# An antibody Fv against ribosomal silencing factor RsfS

A tryptophan on a β-strand was the landmark of this site, offering a binder both a broad aromatic face and backbone groups for hydrogen bonding. The target was ribosomal silencing factor RsfS from Flavobacteriales. All structures and outcomes here were predicted computationally, and none was tested by experiment.

Target sequence: MNPITPPPTEALTQAIVEGLDSLKAHDIVSLDLRPLTHAIASTFVIASGTSRTQVEALARSVEATTTTTLNERPWGVHGLRGGEWVILDYSDVVVHIFHDESRAHYALEELWGDAPAQHHKAQENA

Starting Fv: VH: EVQLVQSGAEVKKPGASVKVSCKASGYTFTYNNMHWVRQAPGQGLEWIGGINPDSGVTKYRRKFQGRVTMTADTSTSTVYMELSSLRSEDTAVYYCTRLLFENGYIFFDYWGQGTLVTVSS VL: DVQVTQSPSSLSASVGDRVTITCRSSQSIENPFGLRLLSWYLHKPGKAPQLLIYGTSTRASGVPDRFSGSGSGTDFTLTISSLQPEDFATYYCLQIGLTLSTFGQGTKVEIK

Backbone model:
Amino acid sequence: MNPITPPPTEALTQAIVEGLDSLKAHDIVSLDLRPLTHAIASTFVIASGTSRTQVEALARSVEATTTTTLNERPWGVHGLRGGEWVILDYSDVVVHIFHDESRAHYALEELWGDAPAQHHKAQENA
Amino acid sequence: EVQLVQSGAEVKKPGASVKVSCKASGYTFTYNNMHWVRQAPGQGLEWIGGINPDSGVTKYRRKFQGRVTMTADTSTSTVYMELSSLRSEDTAVYYCTRLLFENGYIFFDYWGQGTLVTVSS
Amino acid sequence: DVQVTQSPSSLSASVGDRVTITCRSSQSIENPFGLRLLSWYLHKPGKAPQLLIYGTSTRASGVPDRFSGSGSGTDFTLTISSLQPEDFATYYCLQIGLTLSTFGQGTKVEIK
């Protein structure tokens, strides 16, 4: 296994969603920005936590999951101290983890309302 | 209180390498990327690159690609910048600085005291 | 690659003068993500740079009211409404992006 190839955006997005879901993030949405002219990334993944502590834990879970399954780590992790809006920047994919109140305030989904969206269902208790 | 304390001045010959350290305190080291900026005599501020101290992922300005290496040691809360194949034009004061994200804004909020690197034959 | 150009490169002024420094980016600075916004720094020889303005117009903690920032798109301005003796320094604008960060070349404000 000599060559290392970056994972496709879809595989990275899936690992991110798995990391979010494993700690019960809610309202997980991915936005496909590729059809939009002048987009700075290919994909946004947006999710919510109910507390600042959960938001931080969600960010850690995403990073652990992408590292374990894809050997991918983010260039940037921003906002961990505040816990209201955490960004994980994987360059082509940017993850936004909000505390519930902050998500409504910043309204990123409304701003990018023309982007095709995928809503990811929460894992059910079995 | 946030503090960034850099290693002392260095004198190097052309072709050598230099490794400057930046020890952080007063915050959770892995929560913020660390960046490096330099100022050569009579010149302005020049961004060199940055590192995520948790993941070790780096990004460098193209002109330094291949000559700069940034690393982080979480056990000592210290970031290192190594610049190789030194030339006289690399003589500068080198600063580390912390990247902060607040309320949707991003900026450099704290700076190290600077490290003078002199490259002379 | 983003280019950031300041104007003027230097100026001479007296205490009490109104000073205006402009900064132009080669690409539009996008706002909704907050990650490519323009900031302003003050730098004196022998000292570390000091943050003045972030997010185009927000003063950093402890920065006096005489400093203000404005602008949008590619054009940005730092204004010092009444220059004080401690304000003689070099001023830099900075574009921080997700990928790259770029300083303007600096504007030296000298005593007349």

Binder residues are marked HC (heavy chain) or LC (light chain), and unmarked residues belong to the target. Numbering is sequential along each chain. Each mutant was built on and compared with the baseline, the best design up to that point.

## HC loops 1 and 2 and their neighbours

Mutant 1 changed HC tyrosine 31 to glycine and LC phenylalanine 33 to leucine, and scored below the starting design. HC Tyr31 had hydrogen-bonded to Glu56 and rested against Leu80 and Arg81, while LC Phe33 had only grazed Trp85 and Trp112. The mutant could not be placed reliably, but losing the tyrosine was a plausible cost.

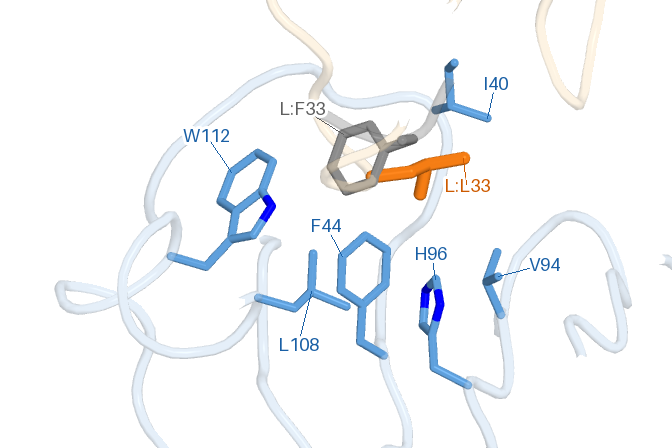
LC phenylalanine 33 (gray) to leucine (orange), with target residues including Ile40, Leu108 and Trp112 in blue. These views use one predicted model apiece and draw its polar contacts as dashes; the text goes by what most predictions agree on, which may be fewer bonds.

Mutant 2 combined HC tyrosine 31 to glycine, HC asparagine 33 to serine and HC asparagine 103 to glycine. Predicted binding was far weaker. Besides the tyrosine's contacts, it put at risk the hydrogen bond from HC Asn33 to the Trp75 backbone. No dependable pose emerged.

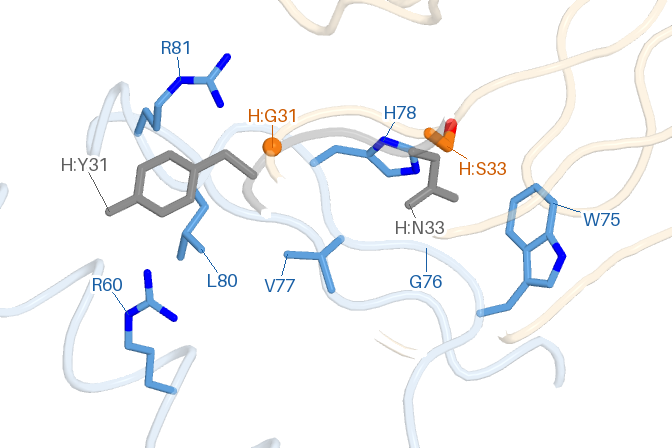
HC tyrosine 31 to glycine and HC asparagine 33 to serine, near Trp75, Leu80 and Arg81.

Mutant 3, HC threonine 30 to serine with HC tyrosine 31 to serine, was far inferior by the score. Its placement was uncertain. HC Thr30 had made no lasting contact, so suspicion again fell on the missing ring.

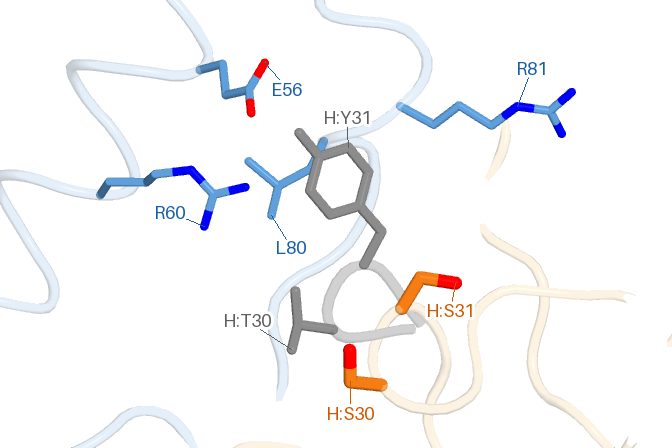
HC threonine 30 and HC tyrosine 31, each to serine, beside Glu56, Leu80 and Arg81.

Mutant 4 took HC asparagine 52 to arginine and HC aspartate 54 to phenylalanine, and was predicted to diminish binding sharply. HC Asn52 had hydrogen-bonded to the Pro74 backbone and lain against Trp75, and HC Asp54 had formed a salt bridge with Arg60. The bulkier replacements probably disrupted this polar fit, though their positions were unresolved.

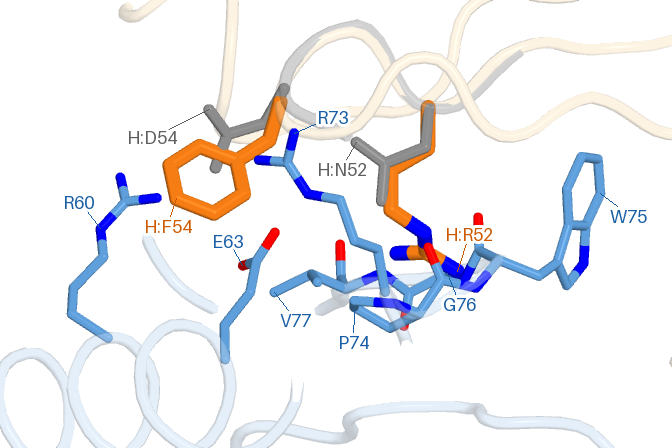
HC asparagine 52 to arginine and HC aspartate 54 to phenylalanine, overlaid on the earlier pose near Arg60, Pro74 and Trp75.

## The helical patch and the Arg81 loop

Mutant 5, LC phenylalanine 33 to serine with LC glycine 34 to alanine, scored above the baseline. LC Ser33 settled against Leu108, and the new methyl group of LC Ala34 brushed Ile40 and Trp112. The loop may have fitted this nonpolar patch more closely. Both mutations were kept.

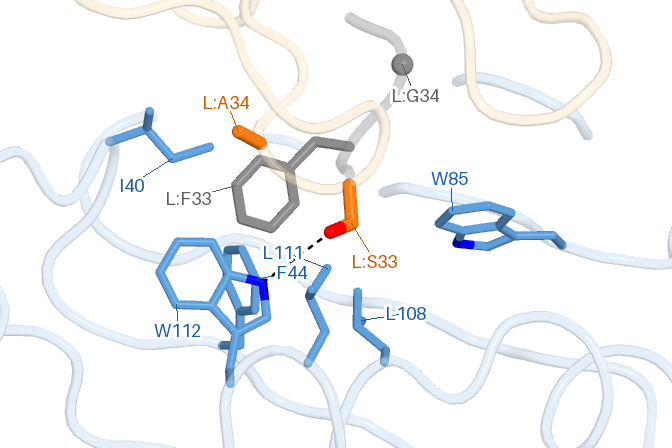
LC phenylalanine 33 to serine and LC glycine 34 to alanine, facing Ile40, Leu108 and Trp112.

Mutant 6 changed HC tyrosine 31 to aspartate and LC glycine 97 to glutamate, and predicted binding was stronger. HC Asp31 traded the Glu56 hydrogen bond for a salt bridge with Arg81, a compensation unavailable to glycine or serine. LC Glu97 made no steady contact, but LC Leu35 gained packing against Trp85, and LC Leu98 against Val94. Either mutation could have helped, and both entered the baseline.

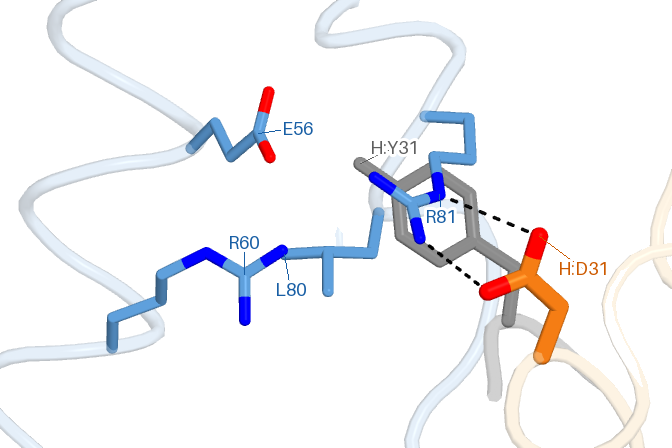
HC tyrosine 31 to aspartate, with Glu56, Leu80 and Arg81.

## The strand face

Mutant 7, HC valine 57 to threonine with HC phenylalanine 101 to tyrosine, scored far below the baseline. HC Thr57 kept Trp75 but lost Arg73 and Pro74. HC Tyr101 hydrogen-bonded to the Trp85 backbone instead of packing against that residue. Each mutation put a hydroxyl into a packing contact, where it may not have repaid the cost of shedding water.

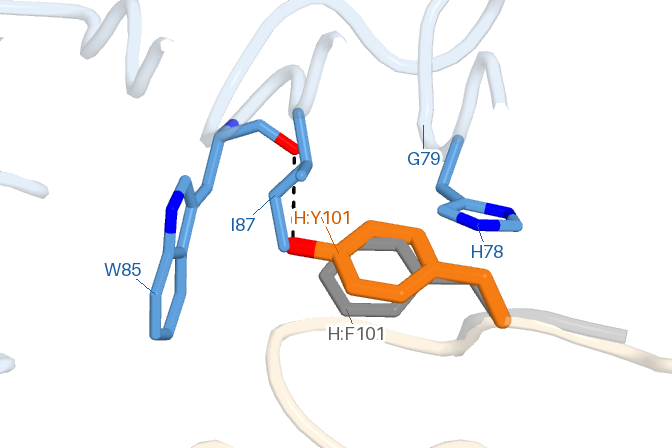
HC phenylalanine 101 to tyrosine, among His78, Gly79, Trp85 and Ile87.

Mutant 8 changed LC leucine 35 to asparagine and LC leucine 98 to isoleucine, and predicted binding was much weaker. Polar LC Asn35 gave up the leucine's hydrophobic contacts with Ile40, Trp85 and Ile87. LC Ile98 touched Asp89 and Val94 but lost a backbone hydrogen bond to Trp75. Either loss could have mattered.

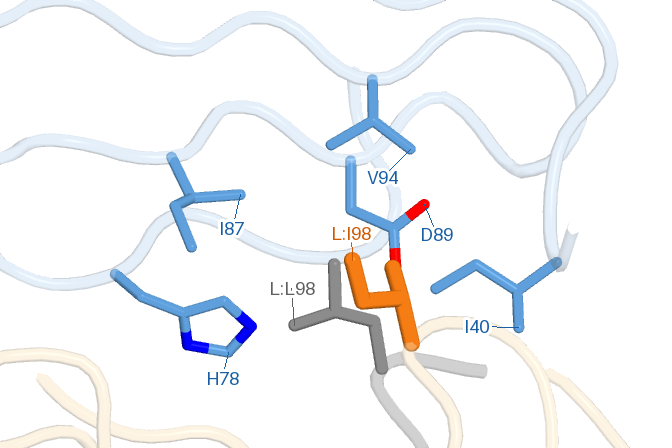
LC leucine 98 to isoleucine, near Ile87, Asp89 and Val94.

## Around Arg81, Tyr106 and Trp112

Mutant 9 carried HC aspartate 31 to glycine, LC glutamate 30 to lysine and LC alanine 34 to glycine, and was inferior by the score. LC Lys30 reached Leu111 and Trp112, but this apparently did not offset losing the Arg81 salt bridge and the alanine's methyl group.

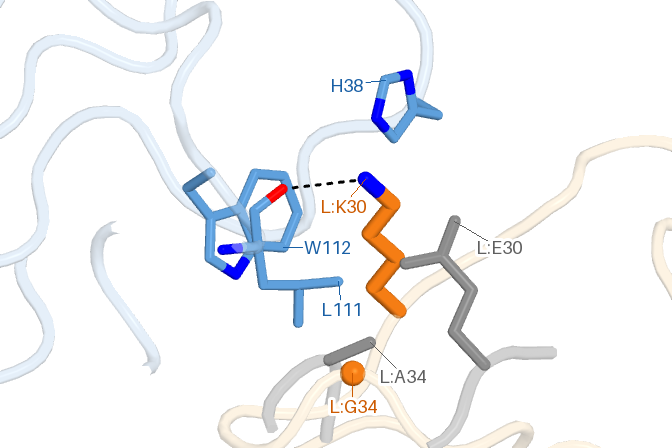
LC alanine 34 to glycine and LC glutamate 30 to lysine, by His38, Leu111 and Trp112.

Mutant 10, HC threonine 28 to serine with HC glycine 104 to asparagine, was predicted to diminish binding. HC Ser28 lost a faint contact with Arg81. HC Asn104 met Trp85 and hydrogen-bonded to Tyr106, but HC Phe101 lost Trp85 and HC Asn103 lost its backbone hydrogen bond to Tyr106. The new contacts seemed to displace existing ones.

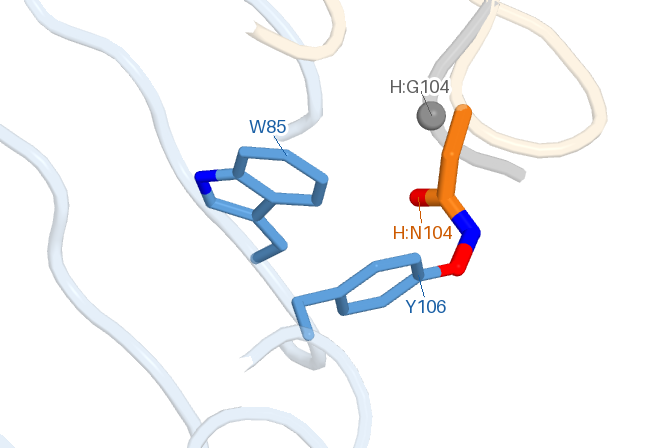
HC glycine 104 to asparagine, beside Trp85 and Tyr106.

## The third loops and nearby positions

Mutant 11 combined HC leucine 99 to arginine, LC arginine 36 to proline and LC leucine 98 to tryptophan. It scored far below the baseline and had no reliable pose. Proline could not reproduce the hydrogen bonds from LC Arg36 to the backbone of His38 and Ala39, and the larger residues may have crowded the strands.

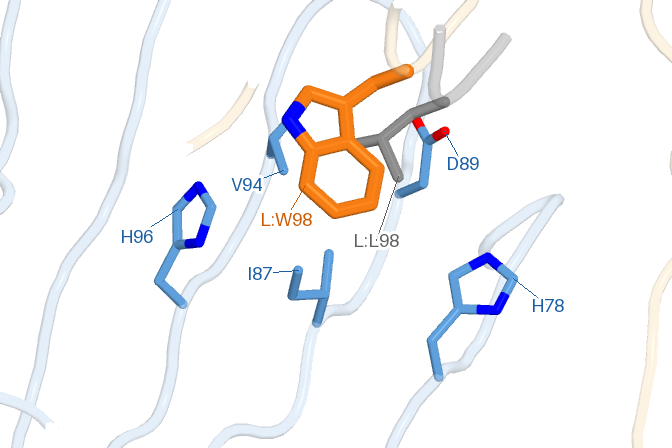
LC leucine 98 to tryptophan, with His78, Ile87, Asp89 and Val94.

Mutant 12, HC histidine 35 to tryptophan with HC glycine 104 to leucine, was far inferior by the score. HC His35 had lain against Trp75, and HC Gly104 had skimmed Trp85 and Tyr106. Too much bulk was a possible cause, but the modelled complex was too uncertain to show it.

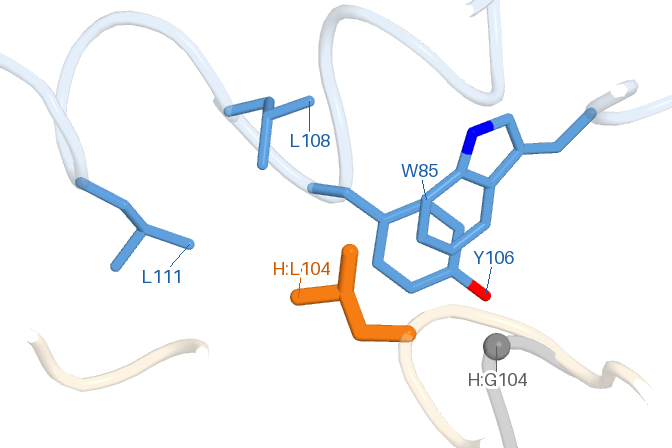
HC glycine 104 to leucine, near Trp85, Tyr106 and Leu108.

## LC loop 1 and the HC loops

Mutant 13 changed LC asparagine 31 to aspartate and LC serine 33 to asparagine, leaving predicted binding essentially unchanged. LC Asp31 sat more firmly against Leu111, while LC Asn33 lost the serine's hydrogen bond to the Tyr106 backbone. These effects may have cancelled, and the baseline stayed.

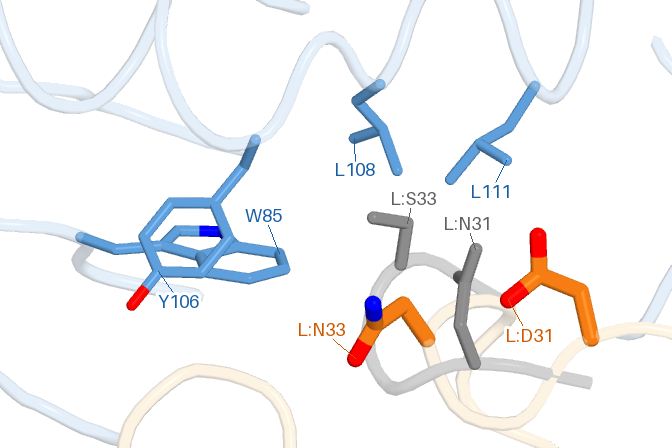
LC serine 33 to asparagine and LC asparagine 31 to aspartate, facing Tyr106, Leu108 and Leu111.

Mutant 14 took HC aspartate 54 to glutamate, HC lysine 59 to methionine and HC leucine 99 to arginine. Predicted binding was far weaker. In the baseline, HC Asp54 paired with Arg73 and HC Lys59 hydrogen-bonded to Ser91. Without a trustworthy pose the cause remained open, although mutant 11 had also carried HC Arg99.

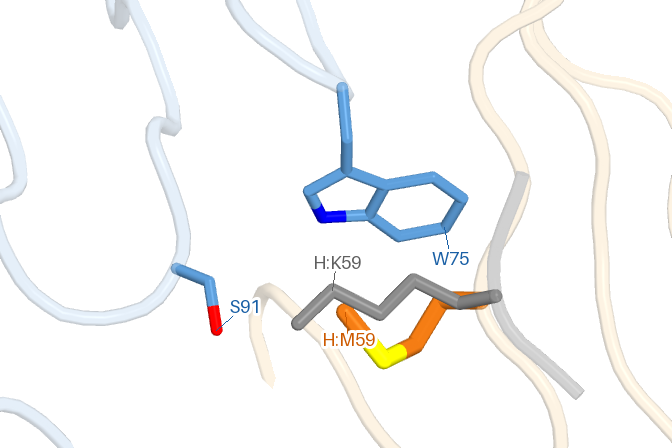
HC lysine 59 to methionine, with Trp75 and Ser91.

Mutant 15 combined HC aspartate 31 to tyrosine, HC lysine 59 to tyrosine and LC serine 33 to leucine, and was predicted to boost binding greatly. HC Tyr31 covered Leu80 and Arg81, HC Tyr59 lay against Trp75, and LC Leu33 met Trp85 and Tyr106. Nearby, LC Ala34 closed onto Trp112.

Each mutation gave up a polar bond, suggesting that nonpolar packing was worth more in this combination, though none was tested alone. LC Leu33 had also appeared in mutant 1, where HC Tyr31 and LC Ala34 were absent. All three mutations were carried forward.

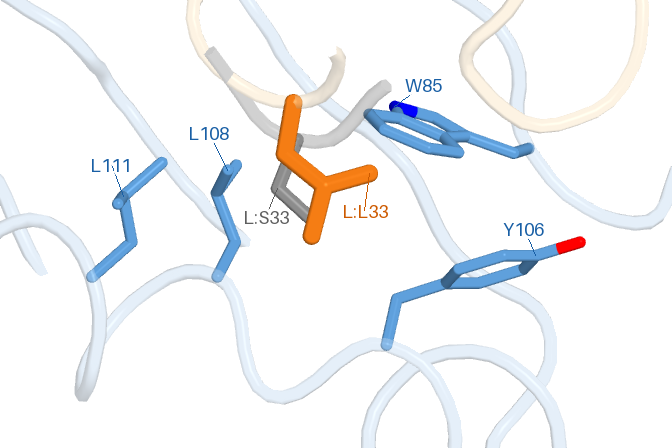
LC serine 33 to leucine, among Trp85, Tyr106, Leu108 and Leu111.

Mutant 16, HC tyrosine 31 to aspartate with LC alanine 34 to glycine, scored far below the new baseline. Unlike in mutant 6, HC Asp31 formed no salt bridge and only grazed Val77 and Arg81. LC Gly34 loosened the contact with Trp112. The aspartate's value may have depended on its context, or the glycine may have caused much of the drop.

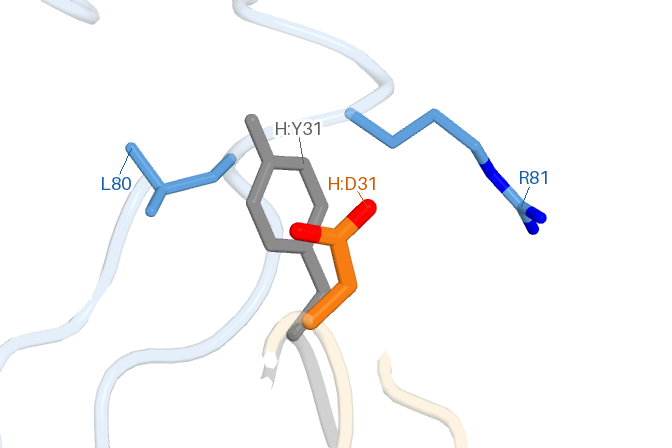
HC tyrosine 31 to aspartate, beside Leu80 and Arg81.

## The whole interface

Mutant 15 was the best design overall, scoring far above the start with a confidently predicted interface. Its net mutations were HC lysine 59 to tyrosine, LC phenylalanine 33 to leucine, LC glycine 34 to alanine and LC glycine 97 to glutamate.

Final Fv: VH: EVQLVQSGAEVKKPGASVKVSCKASGYTFTYNNMHWVRQAPGQGLEWIGGINPDSGVTYYRRKFQGRVTMTADTSTSTVYMELSSLRSEDTAVYYCTRLLFENGYIFFDYWGQGTLVTVSS VL: DVQVTQSPSSLSASVGDRVTITCRSSQSIENPLALRLLSWYLHKPGKAPQLLIYGTSTRASGVPDRFSGSGSGTDFTLTISSLQPEDFATYYCLQIELTLSTFGQGTKVEIK

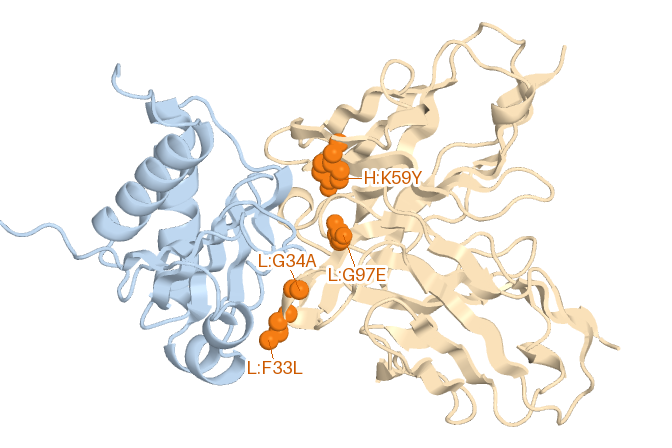
The final complex, with the target pale blue, the binder pale orange and side chains that differ from the start as orange spheres.

The predictions favored surrounding Trp75 with HC Val57 and HC Tyr59, while small polar residues (HC Asn33, HC Asn52 and HC Ser55) hydrogen-bonded to the backbone of Pro74 and Trp75. Around Trp85 and Ile87 they favored hydrophobic side chains: HC Phe101, LC Leu35 and LC Leu98. LC Leu33 and LC Ala34 suited the helical patch, LC Arg36 held the His38 backbone, and HC position 31 did best with a side chain engaging Arg81, tyrosine in the top design.

The changes to avoid, judged only from combined mutations, were glycine or serine at HC 31, glycine at LC 34, added polarity at HC 57, HC 101 or LC 35, arginine at HC 99, and extra bulk at HC 52 or HC 104.